# Sixteen mutants of a minibinder against a DUF4443 domain-containing protein

The target is a DUF4443 domain-containing protein from a Candidatus Woesearchaeota archaeon.

Target sequence: MVGNISNFSNYDLLRAFLLIKEPVSREKLSSELELGEGTIRTILDILKDNNLISSKRQGHFLSEKGTIFLNNLRESIEGPKRISYDQLHPKLKKAALLVKNCNKQISFKERDIAIKNSAEAALLFRFDKNLFLPQAEQDIIDTSQLNYLFQYKKNDLLIITFADSYRVTENSALAVCMELSSFILKDWQSHLS

Starting design, a minibinder of 87 residues: MSRRASRREREERYRREQDRLYKELNRLLREAERIARRKGLDTSRIKELQRKVIPFFYRRPSPREQRRQSRKFFARARALLAEIKRR

Modelled complex:
Amino acid sequence: MVGNISNFSNYDLLRAFLLIKEPVSREKLSSELELGEGTIRTILDILKDNNLISSKRQGHFLSEKGTIFLNNLRESIEGPKRISYDQLHPKLKKAALLVKNCNKQISFKERDIAIKNSAEAALLFRFDKNLFLPQAEQDIIDTSQLNYLFQYKKNDLLIITFADSYRVTENSALAVCMELSSFILKDWQSHLS
Amino acid sequence: MSRRASRREREERYRREQDRLYKELNRLLREAERIARRKGLDTSRIKELQRKVIPFFYRRPSPREQRRQSRKFFARARALLAEIKRR
Repeated sequence: MVGNISNFSNYDLLRAFLLIKEPVSREKLSSELELGEGTIRTILDILKDNNLISSKRQGHFLSEKGTIFLNNLRESIEGPKRISYDQLHPKLKKAALLVKNCNKQISFKERDIAIKNSAEAALLFRFDKNLFLPQAEQDIIDTSQLNYLFQYKKNDLLIITFADSYRVTENSALAVCMELSSFILKDWQSHLS
Repeated sequence: MSRRASRREREERYRREQDRLYKELNRLLREAERIARRKGLDTSRIKELQRKVIPFFYRRPSPREQRRQSRKFFARARALLAEIKRR
């Protein structure tokens, strides 16, 4: 029952992989991902069994296959990043994820995907000269705290998720990302079977 | 008929109604802002209401919350518009 244990999700697996861009310990992963060390061990075994990571004395690091996959993935996304954004839901934790060059039309469906993944709320901004909310149709929200999070280009999509924990913000943002880009979902799943 | 298929239809209708309400509310607030700017009037009260409208819709309100809170938002938006037109 590895990989489908109720202790973690496929998004937790991806979050862990994205964090292992340089050698990292189990203790660091446990604290950053907000997961127990037993769960982290299971996650690391899955990634190792799929040849995405390797182990050394200094900790866990990306394999050659994992490095190639990460580089390809980063052509499509940046983040997730833990952020401050005080204009909305100031008491909730927040994560930002950038989906590069996303032409998909945005509706409340994407918000619903985040909420299905336990987020309290989600905003999706498009970039064209400035960040804007596609459904609001004008500049009605202050984006000054968001403008320097990423190097934005035309048609990039910024996902902000709000929740009581960073694990949920990051999991829910990745869930929205995977719905927006079926290629990312297929590519990730191909490395896990 | 599958229970899952019927739920999907209800969710889509709910989202369409939310989109309609959100767009109409923003239309009223844009009109109020346009008139206020043309007359040189302060827009801070319009901006304050917008800051309440946005997070309400992006947290997925229940149908009951949506009806109740939308009525309040529309009433406030219409009152602002009427005041701005009088001045």

Every structure and every binding effect described here is computed, not measured, and would need experiments to confirm it.

## 1. F57M and R60Q

Is the effect of F57M plus R60Q on affinity positive, negative, or null?

Prediction: Negative, and by a large margin. The template, meaning the best design so far, remains the starting design. In it, F57 sits in the binder's helix 2, where its ring rests against the target's F108 and its backbone hydrogen-bonds to the target's R111. R60, in the loop, forms a salt bridge with the target's D112 and lies against I115, though it also sits near the like-charged R111. In the mutant, neither new residue can be placed reliably against the target. The pair gives up an aromatic ring and a positive charge, which may both matter, but the two swaps arrive together and neither can be blamed alone.

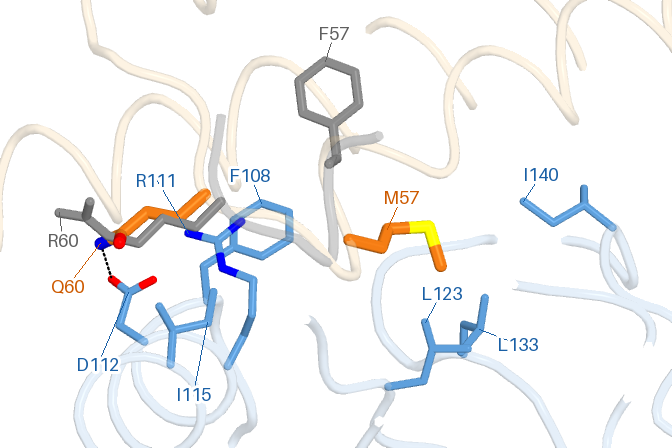
Close-up of F57M and R60Q, with the old side chains in gray, the new ones in orange and the target's residues, including F108, R111 and D112, in blue. Dashes in these pictures mark polar contacts in a single prediction; only those that persist from model to model count as bonds in the text.

## 2. F57P and R60L

If you have time, could you check for me whether F57P with R60L gives the target a stronger partner than the template?

Prediction: No, a much weaker one. The template is unchanged, so the same contacts are at stake: F57 against the target's F108 and R111, and R60 against its R111, D112 and I115. Once again the model offers no trustworthy placement for the new residues. Proline generally suits helices poorly, and leucine cannot replace arginine's charge beside D112. Either could plausibly contribute, but this mutant does not separate them.

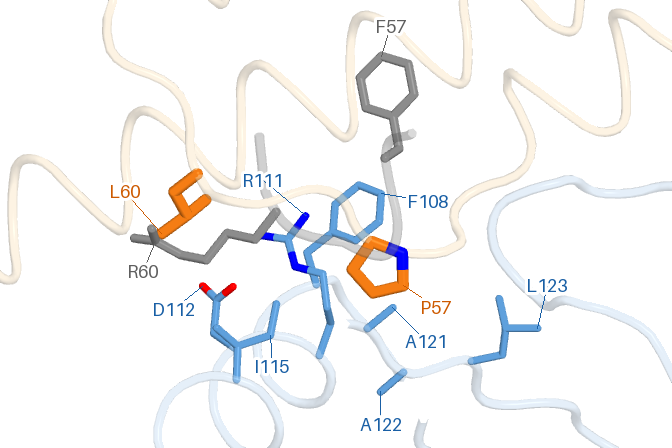
Close-up of F57P and R60L, with the mutant laid onto the earlier design's pose, near the target's F108, R111, D112 and I115.

## 3. R59M

Please excuse the basic question, but what does R59M do to affinity for the target?

Prediction: Reduces it, by a lot. R59 is a loop residue on the binder, and in the template it makes only glancing contact with the target's R111, I115, E120 and A121. With methionine there, the model no longer settles on a dependable arrangement. The swap removes a positive charge from the neighborhood of the acidic E120, but such light contacts do not really explain so large a drop. The template stays as it was.

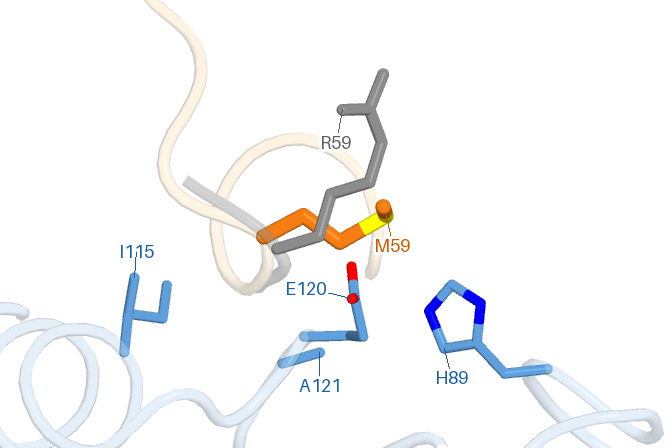
Close-up of R59M, near the target's H89, I115, E120 and A121.

## 4. Q18N and E33R

Classify the effect of Q18N plus E33R on interface affinity: enhancing, neutral, or detrimental?

Prediction: Enhancing. Both residues are in the binder's helix 1. N18 does what Q18 did, resting against the target's F108 and hydrogen-bonding to R111. Position 33 changes more: E33 had no lasting contact with the target, while R33 lies against E137 and forms salt bridges with E137 and D139. Nearby, the binder's K47 also gains a salt bridge with D139. A likely reason for the gain is that a positive charge suits this acidic patch better than a negative one, although the swaps were not tested apart. Both carry forward into the new template.

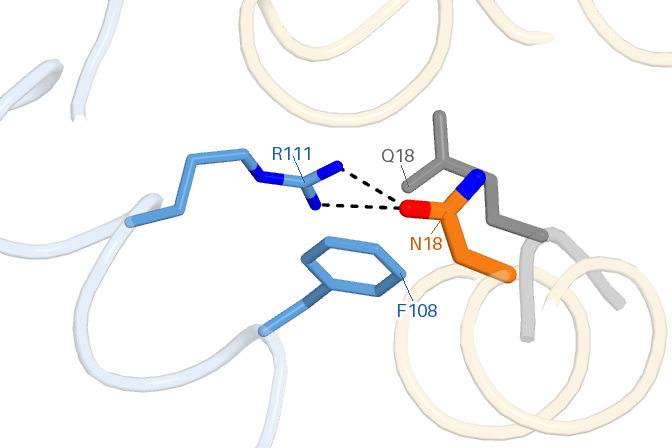
Close-up of Q18N, near the target's F108 and R111.

## 5. R15M

Is the effect of R15M on affinity positive, negative, or null?

Prediction: Negative. R15 is in helix 1 and lies against the target's F108 and K109. M15 keeps both neighbors and adds D112, so its own contact list does not shrink. Elsewhere, the binder's D19 loses its packing against F108, while N26 gains a hydrogen bond to the backbone of Q135. One possible reason is that methionine, uncharged and greasy, gains little from charged neighbors such as K109 and D112. The contacts alone do not settle it, and the swap is not kept.

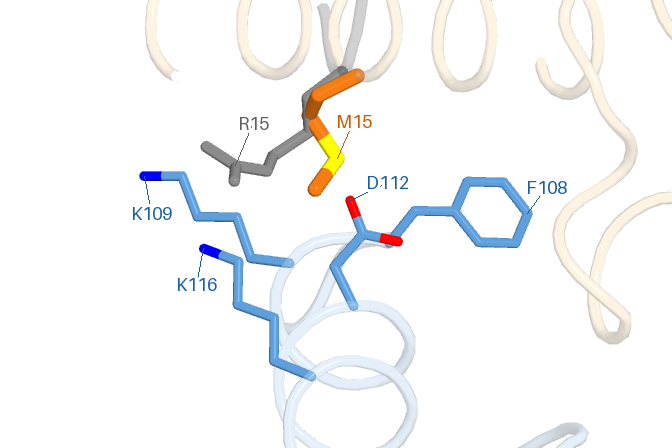
Close-up of R15M, near the target's F108, K109, D112 and K116.

## 6. D19E and Y58F

If you have time, could you check for me whether D19E with Y58F gives the target a stronger partner than the template?

Prediction: Yes, a stronger one. In helix 1, D19 touches the target's F108 and its side chain hydrogen-bonds to that residue's backbone. E19 gives up the hydrogen bond but lies against both S107 and F108. In helix 2, Y58 rests on F108, A122 and L123; F58 keeps the contact with L123 and the backbone-to-backbone hydrogen bond with A122. Y58's hydroxyl had no hydrogen-bonding partner on the target in this template, so losing it may cost little beside the greasy L123. The credit still belongs to the pair, and both swaps join the template.

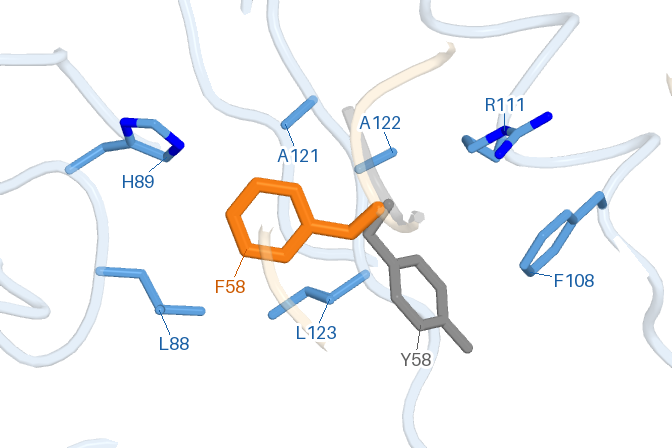
Close-up of Y58F, near the target's F108, A121, A122 and L123.

## 7. E11R

Please excuse the basic question, but what does E11R do to affinity for the target?

Prediction: Leaves it about where it was. E11, in helix 1, only grazes the target's K116, and R11 has no lasting contact at all. Arginine cannot offer lysine an opposite charge, but the original contact was so slight that there was probably little to lose. Some contacts shift around it: the binder's R30 gains a salt bridge with E137, for example, while K23 and N26 let go of Q135. The template does not change.

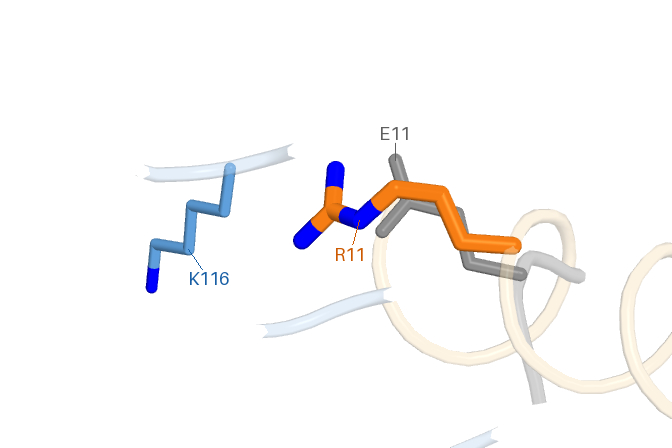
Close-up of E11R, near the target's K116.

## 8. R15M, in the newer template

Classify the effect of R15M on interface affinity, now that E19 and F58 are in place: enhancing, neutral, or detrimental?

Prediction: Enhancing. This is the swap from the fifth mutant, made in a different setting. R15 now lies against the target's F108, K109 and D112, and M15 settles instead against D112, I115 and K116. Around it, the binder's E12 forms a salt bridge with K116 and R16 forms one with D112, although R16 also comes close to the like-charged R111. The greasy methionine probably benefits from I115, a neighbor it lacked in the earlier attempt. R15M is the only change here, so the gain belongs to it in this template, and it is carried forward.

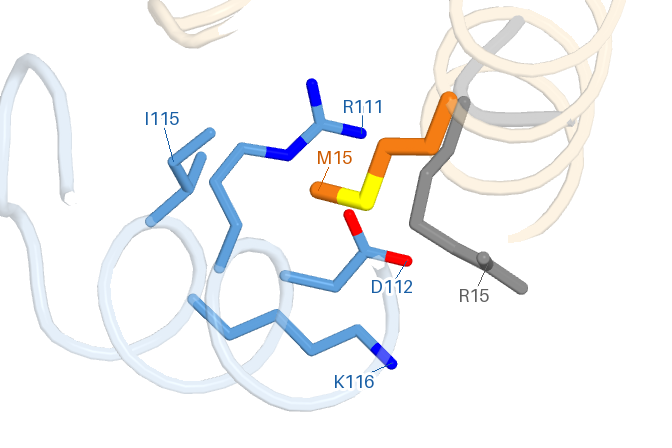
Close-up of R15M, with the old binder laid onto the new pose, near the target's R111, D112, I115 and K116.

## 9. R51K and R59A

Is the effect of R51K plus R59A on affinity positive, negative, or null?

Prediction: Null, or close to it. K51, in helix 2, rests against the target's I140 just as R51 did. In the loop, R59 lies against H89 and A121 and forms a salt bridge with E120; A59 loses that bridge and keeps only faint contacts. The binder's P55 gains a backbone hydrogen bond to H89, which may make up for part of the loss, while R60 gives up a hydrogen bond to the backbone of S118. With two swaps at once, a small gain and a small loss could also be canceling. The template stays.

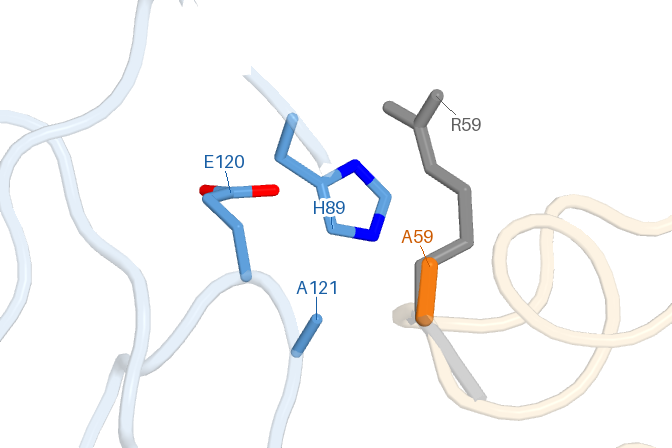
Close-up of R59A, near the target's H89, E120 and A121.

## 10. R7P and R45A

If you have time, could you check for me whether R7P with R45A gives the target a stronger partner than the template?

Prediction: No, a far weaker one. Neither R7 in helix 1 nor R45 in helix 2 has a lasting contact with the target, before or after. The losses appear elsewhere in helix 1: E12 drops its salt bridge with the target's K116, and M15 no longer rests against that lysine. Proline often disturbs a helix, so R7P may be acting through the binder's own shape, but the pairing with R45A leaves this open. Neither swap is kept.

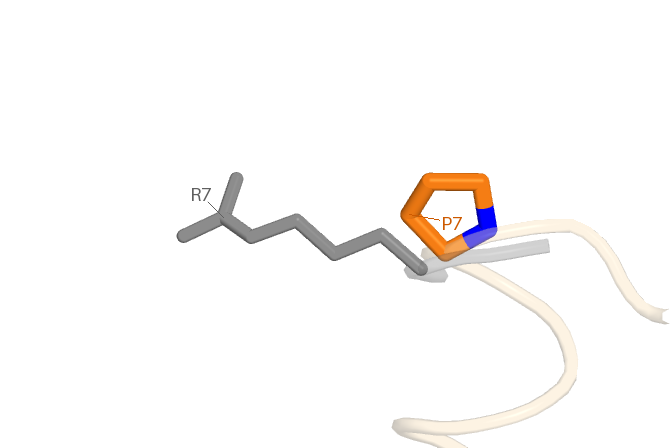
Close-up of R7P, where no target residue is close enough to be drawn.

## 11. R60E

Please excuse the basic question, but what does R60E do to affinity for the target?

Prediction: Reduces it, heavily. In this template, the loop residue R60 forms a salt bridge with the target's E120, lies against I115, and sends side-chain hydrogen bonds to the backbone of S118 and A119. Its own backbone also hydrogen-bonds with that of E120. With glutamate there, no reliable placement emerges. The likely reason is charge: an acid now faces the acidic E120. The template is unchanged.

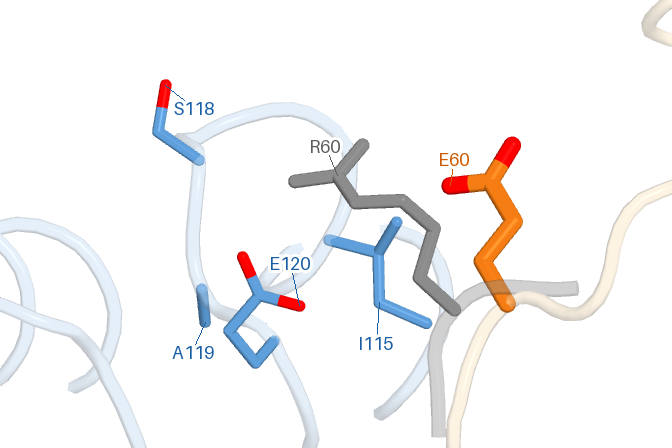
Close-up of R60E, near the target's I115, S118, A119 and E120.

## 12. R30V and R60N

Classify the effect of R30V plus R60N on interface affinity: enhancing, neutral, or detrimental?

Prediction: Neutral. V30, in helix 1, still rests against the target's E137 but can no longer form R30's salt bridge with it. In the loop, N60 gives up R60's salt bridge with E120 and its side-chain hydrogen bonds, yet keeps I115 and the backbone-to-backbone bond with E120. Elsewhere, the binder's Q50 gains a hydrogen bond to E137 and F58 reaches L133. These gains and the surviving contacts may offset the lost charges, and asparagine, being neutral, does not set an acid against E120. The pair is not adopted.

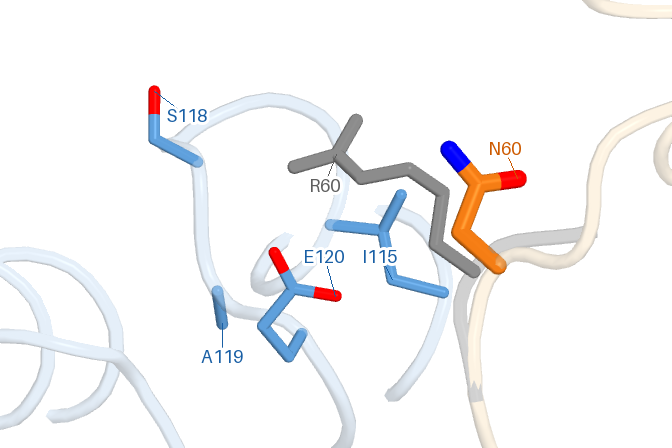
Close-up of R60N, near the target's I115, S118, A119 and E120.

## 13. E19P and R59Y

Is the effect of E19P plus R59Y on affinity positive, negative, or null?

Prediction: Negative, and strongly so. P19, in helix 1, still touches the target's F108. In the loop, Y59 keeps H89 but loses A121 and the salt bridge with E120. Two more salt bridges vanish from helix 1: E12 with K116, and R16 with D112. A proline within a helix could well disturb its neighbors, but R59Y changes the interface too, so the blame stays shared. The template holds.

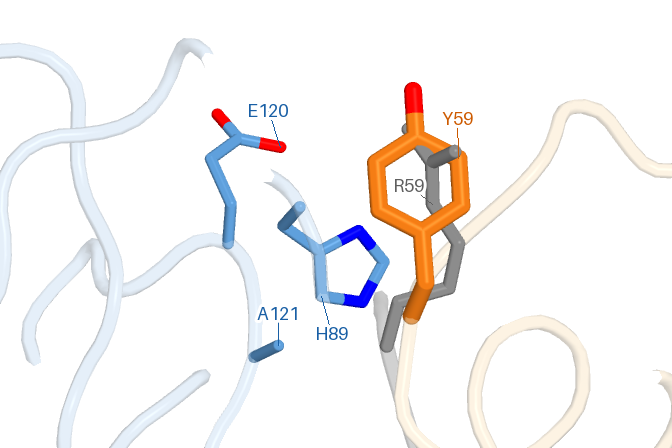
Close-up of R59Y, near the target's H89, E120 and A121.

## 14. R59E

If you have time, could you check for me whether R59E gives the target a stronger partner than the template?

Prediction: No, a far weaker one. E59 keeps only H89 of R59's contacts, losing A121 and the salt bridge with E120. In helix 1, R16 loses its salt bridge with D112 and M15 lets go of K116. The probable cause is like charge, since the swap puts an acid near the acidic E120. It stands alone here, so the drop is its own, and the template remains.

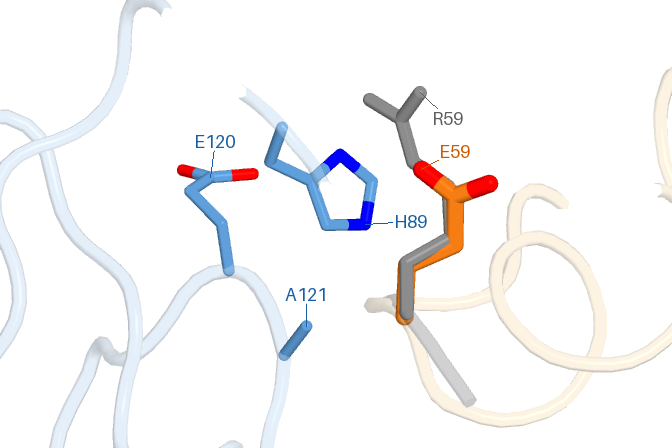
Close-up of R59E, near the target's H89, E120 and A121.

## 15. R8E

Please excuse the basic question, but what does R8E do to affinity for the target?

Prediction: Leaves it much the same. Position 8 is in helix 1, and neither R8 nor E8 has a lasting contact with the target. Even a full reversal of charge seems to matter little where there is no partner nearby to feel it. The template is unchanged.

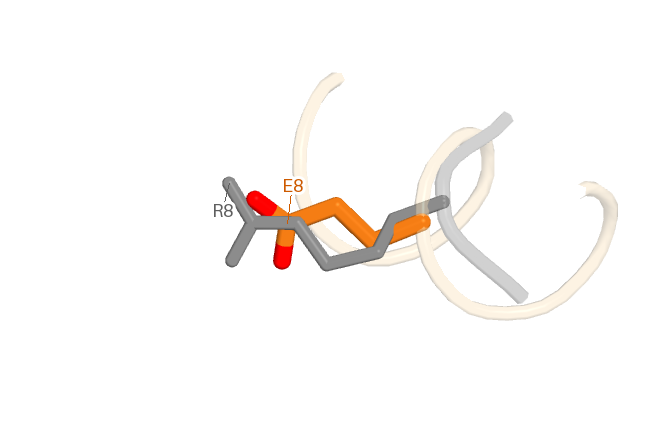
Close-up of R8E, where no target residue is close enough to be drawn.

## 16. F57H

Classify the effect of F57H on interface affinity: enhancing, neutral, or detrimental?

Prediction: Neutral. In this template, F57 in helix 2 is listed with a single contact, a backbone hydrogen bond to the target's R111, and H57 keeps it. The binder's R60 trades a hydrogen bond to the backbone of S118 for one to the backbone of I115. Because the retained bond comes from the backbone, the change of side chain probably has little to act on. The swap is not carried forward.

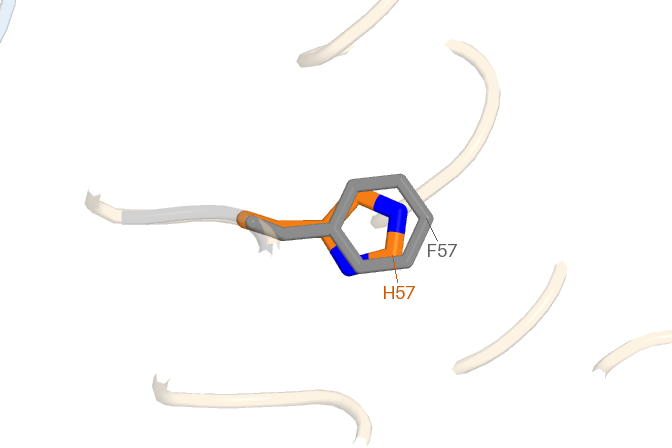
Close-up of F57H, where no target residue is close enough to be drawn.

## The final design

The best design overall is the template set by the eighth mutant. It carries five swaps relative to the start, R15M, Q18N, D19E, E33R and Y58F, and is predicted to bind far better than the starting design.

Final design: MSRRASRREREERYMRENERLYKELNRLLREARRIARRKGLDTSRIKELQRKVIPFFFRRPSPREQRRQSRKFFARARALLAEIKRR

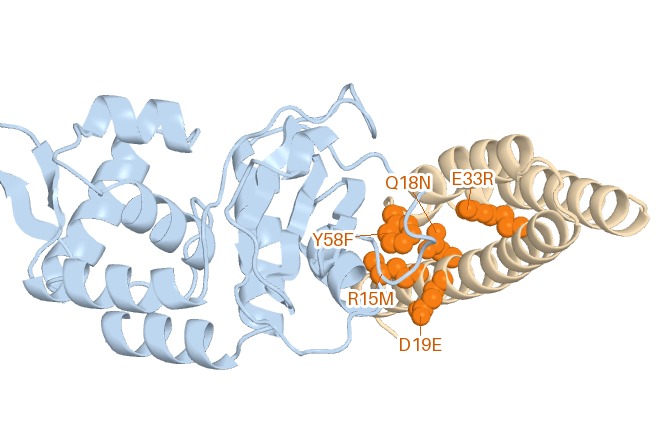
The whole final complex, with the target in pale blue, the binder in pale orange and the side chains that differ from the start shown as orange spheres.

## What this target wants from a binder

The predictions favor positive side chains opposite the target's acidic E137 and D139. The binder's R30, R33, R37 and K47 all form salt bridges there. E33R arrived in an improved pair, so its own share is unproven, and R30V was tolerated alongside R60N, so not every charge is essential.

At position 15, the predictions favor a greasy side chain that can reach I115, with E12 and R16 pairing with K116 and D112 beside it. This depends on context, since the same R15M swap lowered predicted affinity in an earlier template. Nearby, N18 bonds to R111, while E19 and Y22 rest against F108.

On helix 2, position 58 suits an aromatic residue against F108 and L123, and phenylalanine serves without tyrosine's hydroxyl, though Y58F was tested only with D19E. Q50, R51 and I54 cover I140. Position 57 accepts histidine in the later template; its failures with methionine and proline each came with a change at R60.

The loop calls for the most care. Acids at 59 or 60, near E120, are each predicted to be very harmful on their own. Arginine is the safe choice at both, while alanine at 59 and asparagine at 60 were tolerated in pairs. The large drop with R59M remains unexplained.

Finally, prolines at 7, 19 and 57 all appeared in much weaker mutants, always with a second swap, so they are best avoided without being proven guilty. Positions 8 and 11 look free to vary.